Tuning a minibinder against a bacterial ArsR-type helix-turn-helix domain

The target was a bacterial protein containing an ArsR-type helix-turn-helix domain, a fold commonly used to bind DNA.

Target sequence: MQVSTCLSSGVADVFHALDDATRRAILDELTDRDGQTLFEICGRLTTRQGLSLTRQAISQHLAVLEAAGLVHTERRGRAKFHYFDPAPLAEIARRWPAPRKA

The starting design was an 86-residue minibinder: DEFEEELEGMTKEDFIRQLAEFPGMEEGHPRMFREYMEEAARAFGFKSEEELREFVKRSLREVIEELERRGDEEAARRLREFLARL

Backbone model:
């Protein structure tokens, strides 16, 4: 029953998390404004990017991003806010750094 | 379900401010917008979605008037279109 070994086993599955246009769109919106509720994210995806996904689908995408360390959440009162965490991307950049000189 | 948590932590004023940021949501994703309005009516204790809708209409008219006083005609126009569809 171990056929899904390519599923994330931690932060190292950033590549899987980024391999989806909707998840990249979510990160774009969080880069534009950090700290958003689920409704705000859904609203931006619908009105700014023309994506009409269910809230369950968007919530699932957020869970994948969170498991990869690209999103974290914080509660303010009872509302949950989503934040972009670029740390995993910085690690990718260190793995294959740009040439120092042209 | 996830909307209910957000709405429980929100004032009616915060709710209106959030709605005013997304004119066009009612057309772009009508099912999600309806779900959000239904959950909001419950979270804020309105007797019906119709009662909530009337509250939203009144509140948005105030936002529109403020936008017009500040000269933000494009934002005001977008909210008038939104208001007309409620």

The site centred on the target's helical residues L38, F39, E40, C42, G43, R44, T46 and R55. Around them lay R33, T37 and S52 to T54 in loops, R75 in a strand and R78 in a nearby loop. Every structure and binding effect described here was computed, and none was measured. Each variant carried one or two swaps and was compared with the incumbent, the best design up to that point.

The first variant carried M32I, in the binder's third helix. With this swap, the binder was predicted to grip the target far worse. M32 had packed against the target's C42, T54 and R55, whereas the variant could not be placed reliably on the target. Isoleucine is also hydrophobic, but it is shorter and branches near the backbone, so it may have lacked the reach and flexibility this spot required.

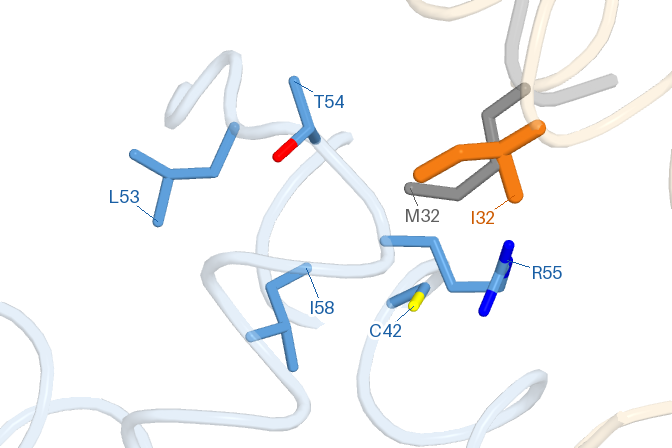
M32I beside the target's C42, T54 and R55, with the old side chain gray, the new one orange and target residues blue. Each close-up shows one of several predicted models, with close polar atoms joined by dashes; a bond that most other predictions lack is treated as absent in the text.

Next came Q18L in the second helix, together with R31E. Predicted affinity after these swaps improved. Like the glutamine before it, L18 lay against the target's F39 and E40, and a nonpolar side chain plausibly suited the phenylalanine ring better. Position 31 made no lasting target contact in either form, while the binder's E5 gained packing against the target's R78. Neither swap was tested alone, so neither could claim the credit. Both entered the incumbent.

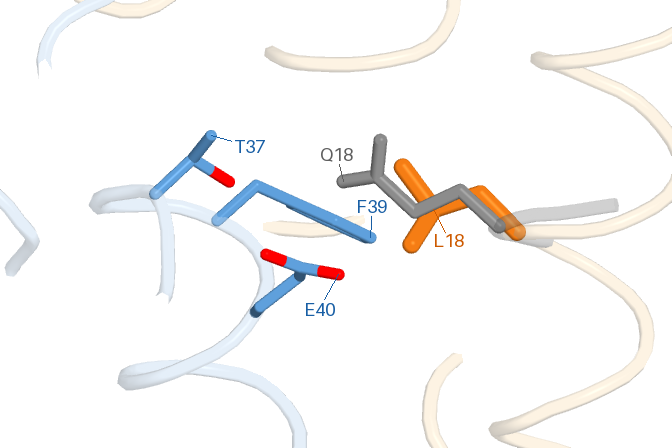
Q18L beside the target's T37, F39 and E40.

The pairing of E5R and M32Q was worth a look because it severely impaired predicted binding. The binder's E5 had formed salt bridges with the target's R75 and R78, and the variant had no dependable bound arrangement. An arginine there would face like charges, while glutamine would put a polar amide where M32 had packed. Either could have been responsible.

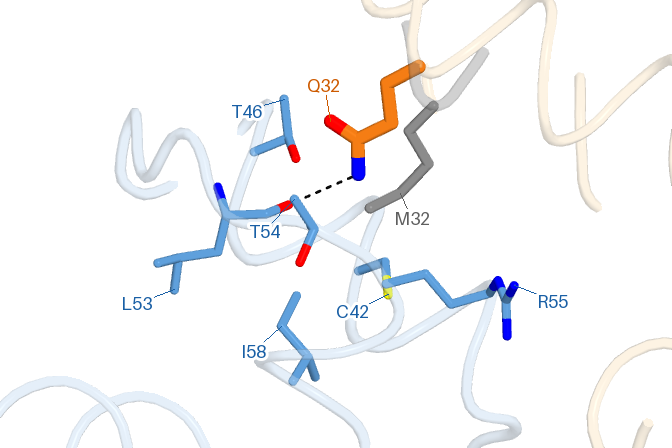
M32Q near the target's C42, T54 and R55.

L18Y and H29Y were then set against the incumbent, and the prediction came out far worse. The binder's H29, in a loop, had rested on the target's T46, S52 and L53 and hydrogen-bonded to the L53 backbone. No convincing complex emerged with the two tyrosines. Their bulk may have crowded that loop or the surface beside the target's F39, though the two effects could not be separated.

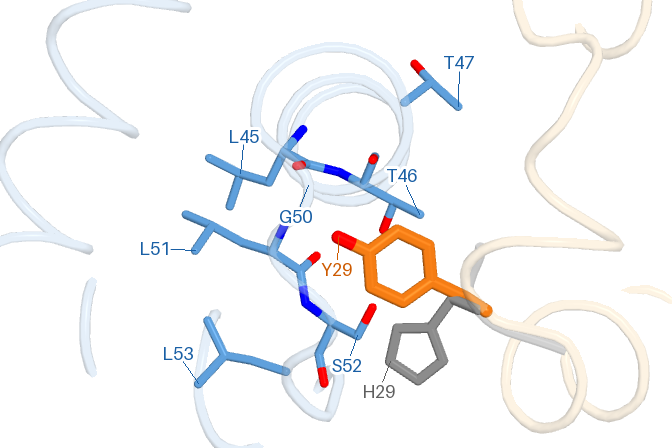
H29Y near the target's T46, S52 and L53, with the variant laid onto the earlier design's pose.

When the binder took on F46I, the result was a predicted loss of binding. Neither residue at this loop position touched the target consistently. Elsewhere, the binder's E5 and E8 stopped packing on the target's R78, and its G28 lost a backbone hydrogen bond to the target's S52. New contacts, from binder E5 to target K80 and binder L19 to target F39, did not compensate. The phenylalanine may have helped hold the binder's own shape.

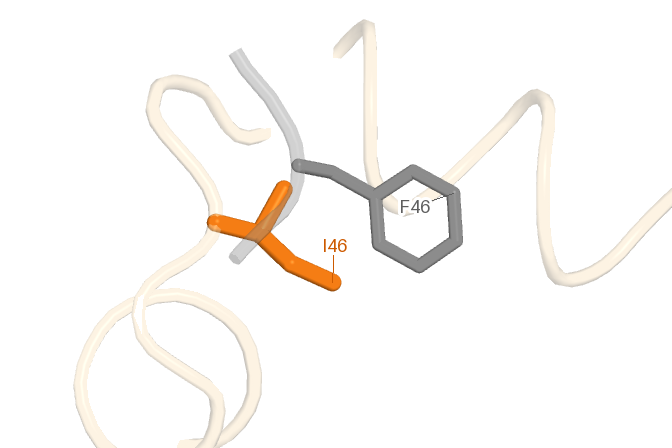
F46I, with no target residue close enough to be drawn.

Following F22M, modelled binding was reduced. From its loop, the binder's F22 had covered the target's F39, E40, G43 and R44. Methionine kept the others but lost R44. Glycine leaves an open patch on a helix, and a broad aromatic ring probably covered the area around the target's G43 better than a thin chain could.

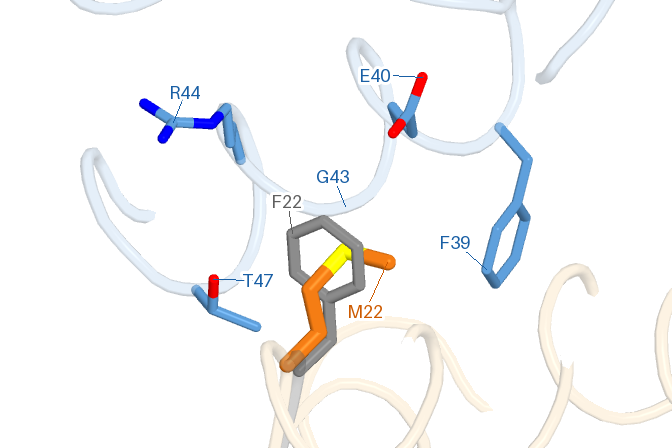
F22M beside the target's F39, E40, G43 and R44.

With E49L, in its fourth helix, the binder was predicted to grip the target better. Neither glutamate nor leucine made a persistent target contact, and the only interface change was that the binder's M32 stopped packing on the target's T54. The contacts did not explain the gain. E49L joined Q18L and R31E in the incumbent.

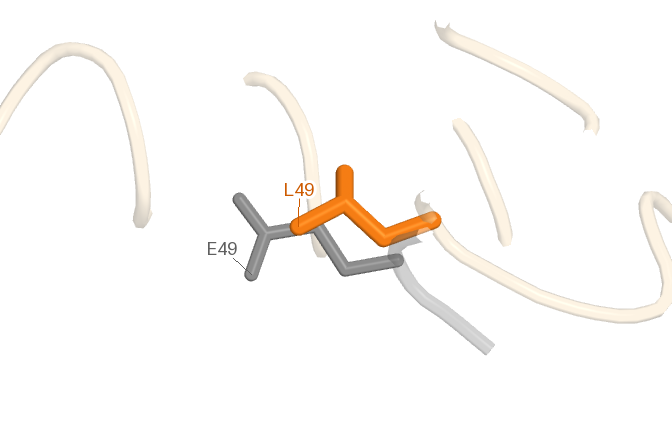
E49L, with no target residue near enough to be shown.

After F22N and M25D, computed affinity fell sharply. These two binder loop residues had together covered the target helix from F39 to T47, with M25 lying on F39, G43, T46 and T47. The variant found no well-defined position on the target. Short polar side chains would cover less of this surface and be costly to bury, although the share of each swap remained unknown.

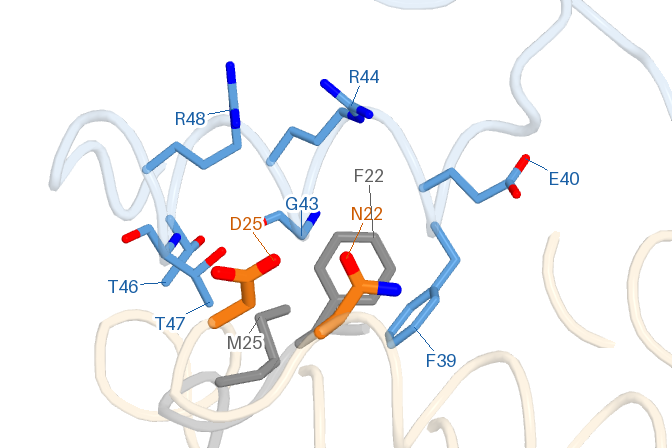
F22N and M25D near the target's F39, G43, T46 and T47, with the variant laid onto the earlier design's pose.

D1V, at the binder's N-terminus, merited a look because it greatly weakened predicted binding. In the incumbent, D1 formed a salt bridge with the target's R55, which valine only grazed. The binder's E39 picked up a salt bridge to that arginine, but this did not rescue the variant. The location of the negative charge, and not merely its presence, seemed to matter.

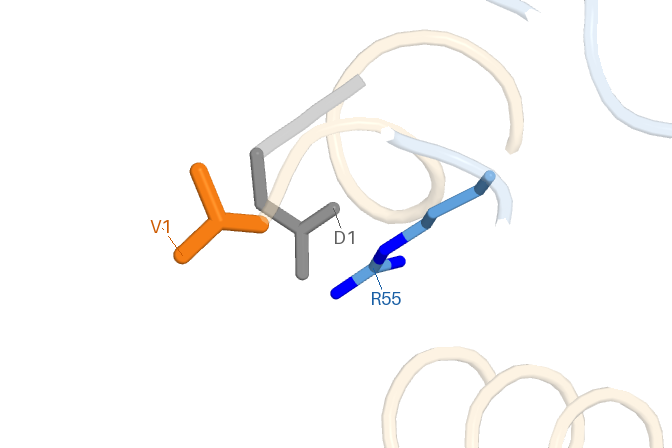
D1V beside the target's R55.

Compared with the incumbent, a variant carrying L18G and E35D was predicted to be far worse. The binder's L18 had packed on the target's F39 and E40, and its E35, in the third helix, had paired with the target's R55. No trustworthy complex was obtained. Glycine removes the packing side chain and tends to loosen a helix, while aspartate keeps the charge but shortens its reach. Either change might have been enough.

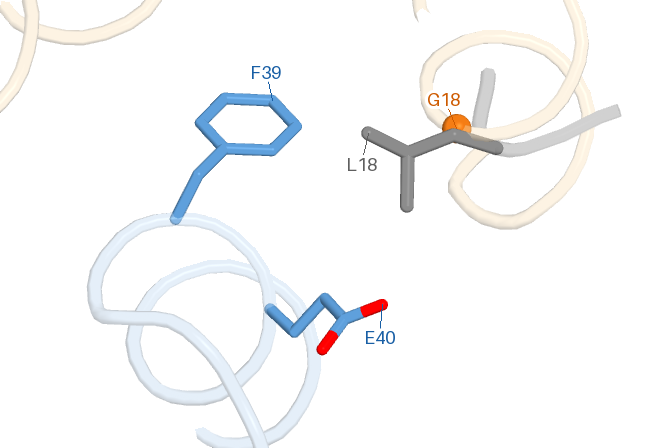
L18G beside the target's F39 and E40.

Giving the binder E6G and G28E resulted in a large predicted loss of binding. Its E6, in the first helix, had packed on the target's T37 and hydrogen-bonded to the L38 backbone. Its G28 had made a backbone hydrogen bond to the target's S52. The variant's placement was uncertain. One swap deleted a hydrogen-bonding side chain, and the other may have strained a loop that relied on glycine's flexibility.

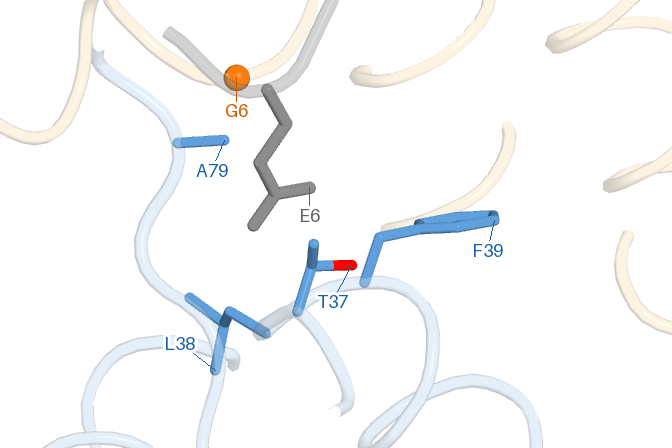
E6G near the target's T37, L38 and F39, with the variant laid onto the earlier design's pose.

Following E2V, in the first helix, predicted binding was reduced. Valine packed on the target's L38 just as glutamate had, and the binder's E39 even gained a salt bridge with the target's R55. The contacts therefore offered no clear reason. Valine's poorer fit in helices, or the loss of negative charge near a basic surface, may have contributed.

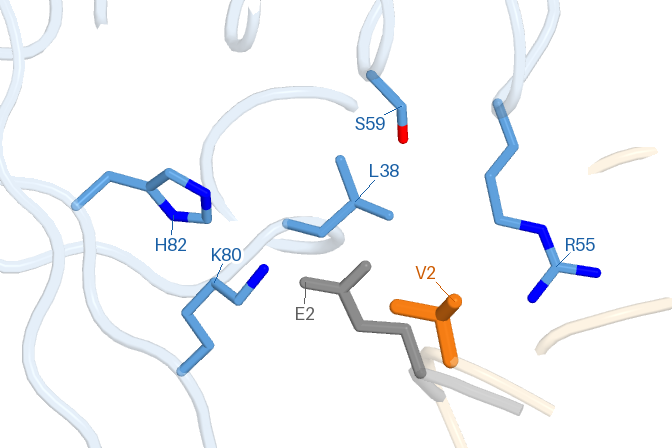
E2V near the target's L38, R55 and K80.

With E21R, in its second helix, the binder was expected to grip the target worse. E21 had formed a salt bridge with the target's R33 while sitting close to the like-charged E40. Arginine reversed this, pairing with the target's E40 but approaching the positive R33 and R44. The new repulsion apparently outweighed the new attraction.

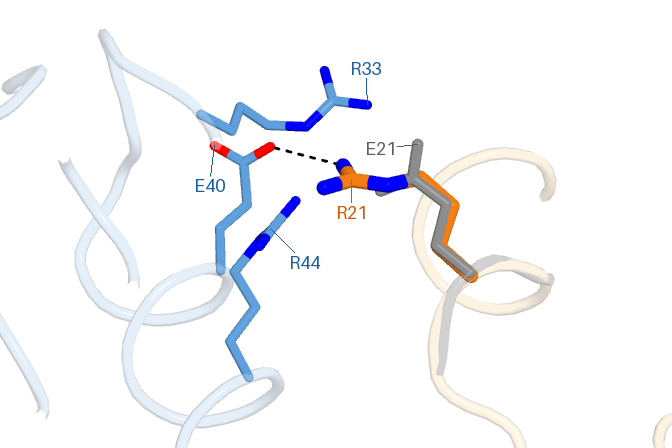
E21R among the target's R33, E40 and R44.

Modelled affinity after G24E was lower. Both residues at this binder loop position only brushed the target's T47, but contacts shifted elsewhere. The binder's E6, L19 and M25 gained contacts with the target's T37, F39 and C42, respectively, while binder E5 lost its hold on target R78 and binder G28 its hydrogen bond to target S52. Replacing glycine may have reshaped the loop and nudged the whole binder.

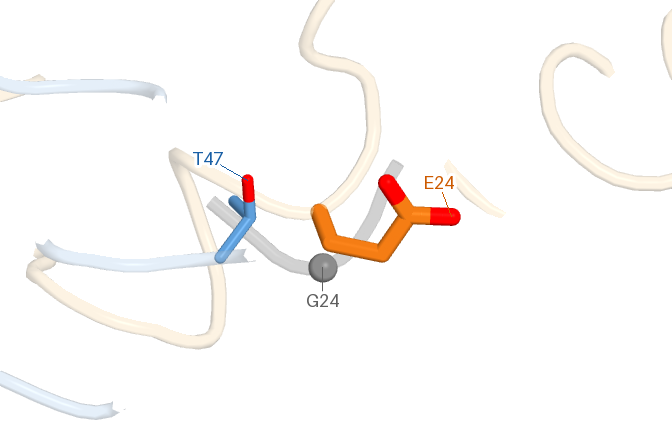
G24E beside the target's T47.

E35M was worth a look because it badly impaired computed binding. The binder's E35 had formed a salt bridge with the target's R55, and with methionine there was no reliable docked structure. Methionine is similar in length but uncharged, so this lone swap pointed to the carboxylate as the important feature.

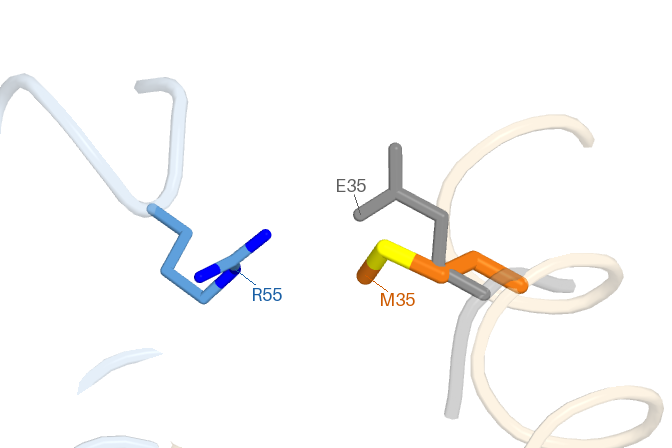
E35M beside the target's R55.

G24E was then combined with Y36H, and against the incumbent the pair was predicted to be far worse. The binder's G24 had scarcely met the target's T47, whereas its Y36, in the third helix, had packed on the target's F39. G24E alone had done less harm and preserved a bound arrangement, which this variant did not confidently achieve. That suggested the smaller, more polar histidine added to the damage by covering F39 less well.

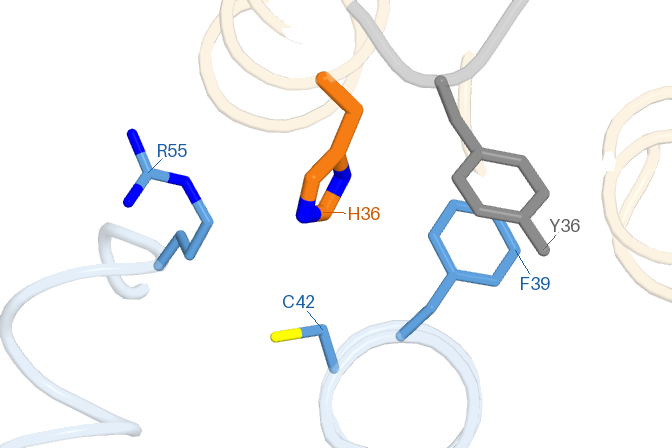
Y36H near the target's F39, C42 and R55.

When the binder took on H29N, the result was a predicted improvement in binding. Asparagine kept the histidine's packing on the target's S52 and its hydrogen bond to the L53 backbone, and also packed on T46. The binder's M25 and M32 regained contact with the target's C42 and T54, respectively. A compact amide may have let the loop settle closer while preserving the hydrogen bond. H29N was carried forward.

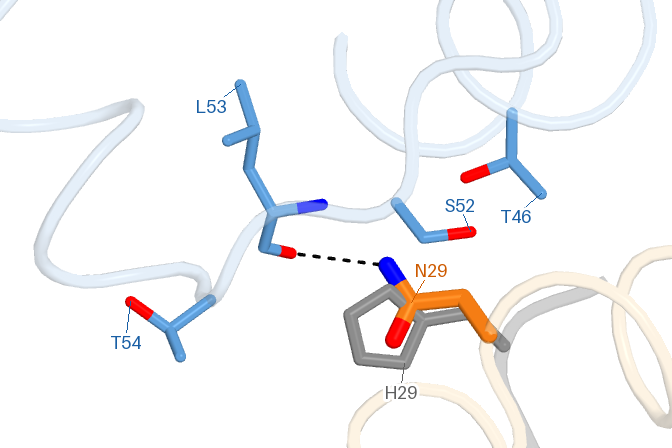
H29N beside the target's T46, S52, L53 and T54.

This last incumbent, carrying Q18L, H29N, R31E and E49L, was the best design overall. It had a confidently modelled interface and was predicted to bind far better than the start.

Final sequence: DEFEEELEGMTKEDFIRLLAEFPGMEEGNPEMFREYMEEAARAFGFKSLEELREFVKRSLREVIEELERRGDEEAARRLREFLARL

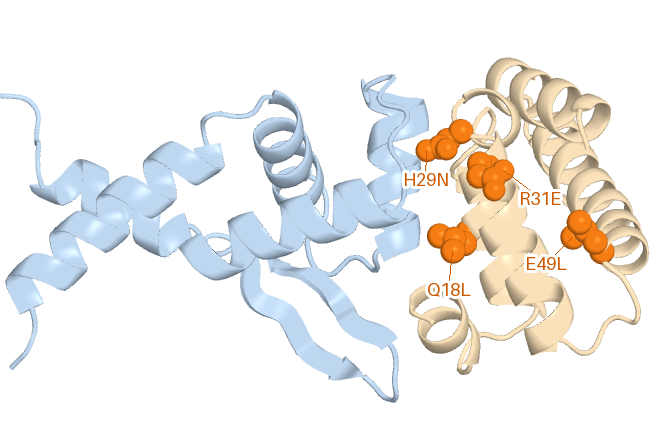
The whole final complex, with the target pale blue, the binder pale orange and the side chains that differ from the start as orange spheres.

Against this target, the predictions favored a nonpolar centre with acidic residues around it. The binder's F3, L18, F22 and Y36 surrounded the target's F39, while its M25 and M32 covered the target's C42 and neighboring residues. Binder position 22 did better with an aromatic ring and position 32 with flexible methionine. Leucine at 18 and tyrosine at 36 were supported only by paired swaps. At 29, a compact side chain able to hydrogen-bond to the target's L53 backbone was preferred.

At the rim, the predictions favored binder D1 and E35 facing target R55, and binder E21 facing target R33. With less direct evidence, they supported keeping binder E5 and E8 near target R78, and binder E6 against the target's L38 and F39 backbone. They argued against removing or reversing those charges, putting short polar groups into the nonpolar centre, or replacing the binder's loop glycines, particularly G24. Even away from the interface, they preferred phenylalanine at binder position 46 and leucine at 49, so a position without target contacts could not be assumed neutral.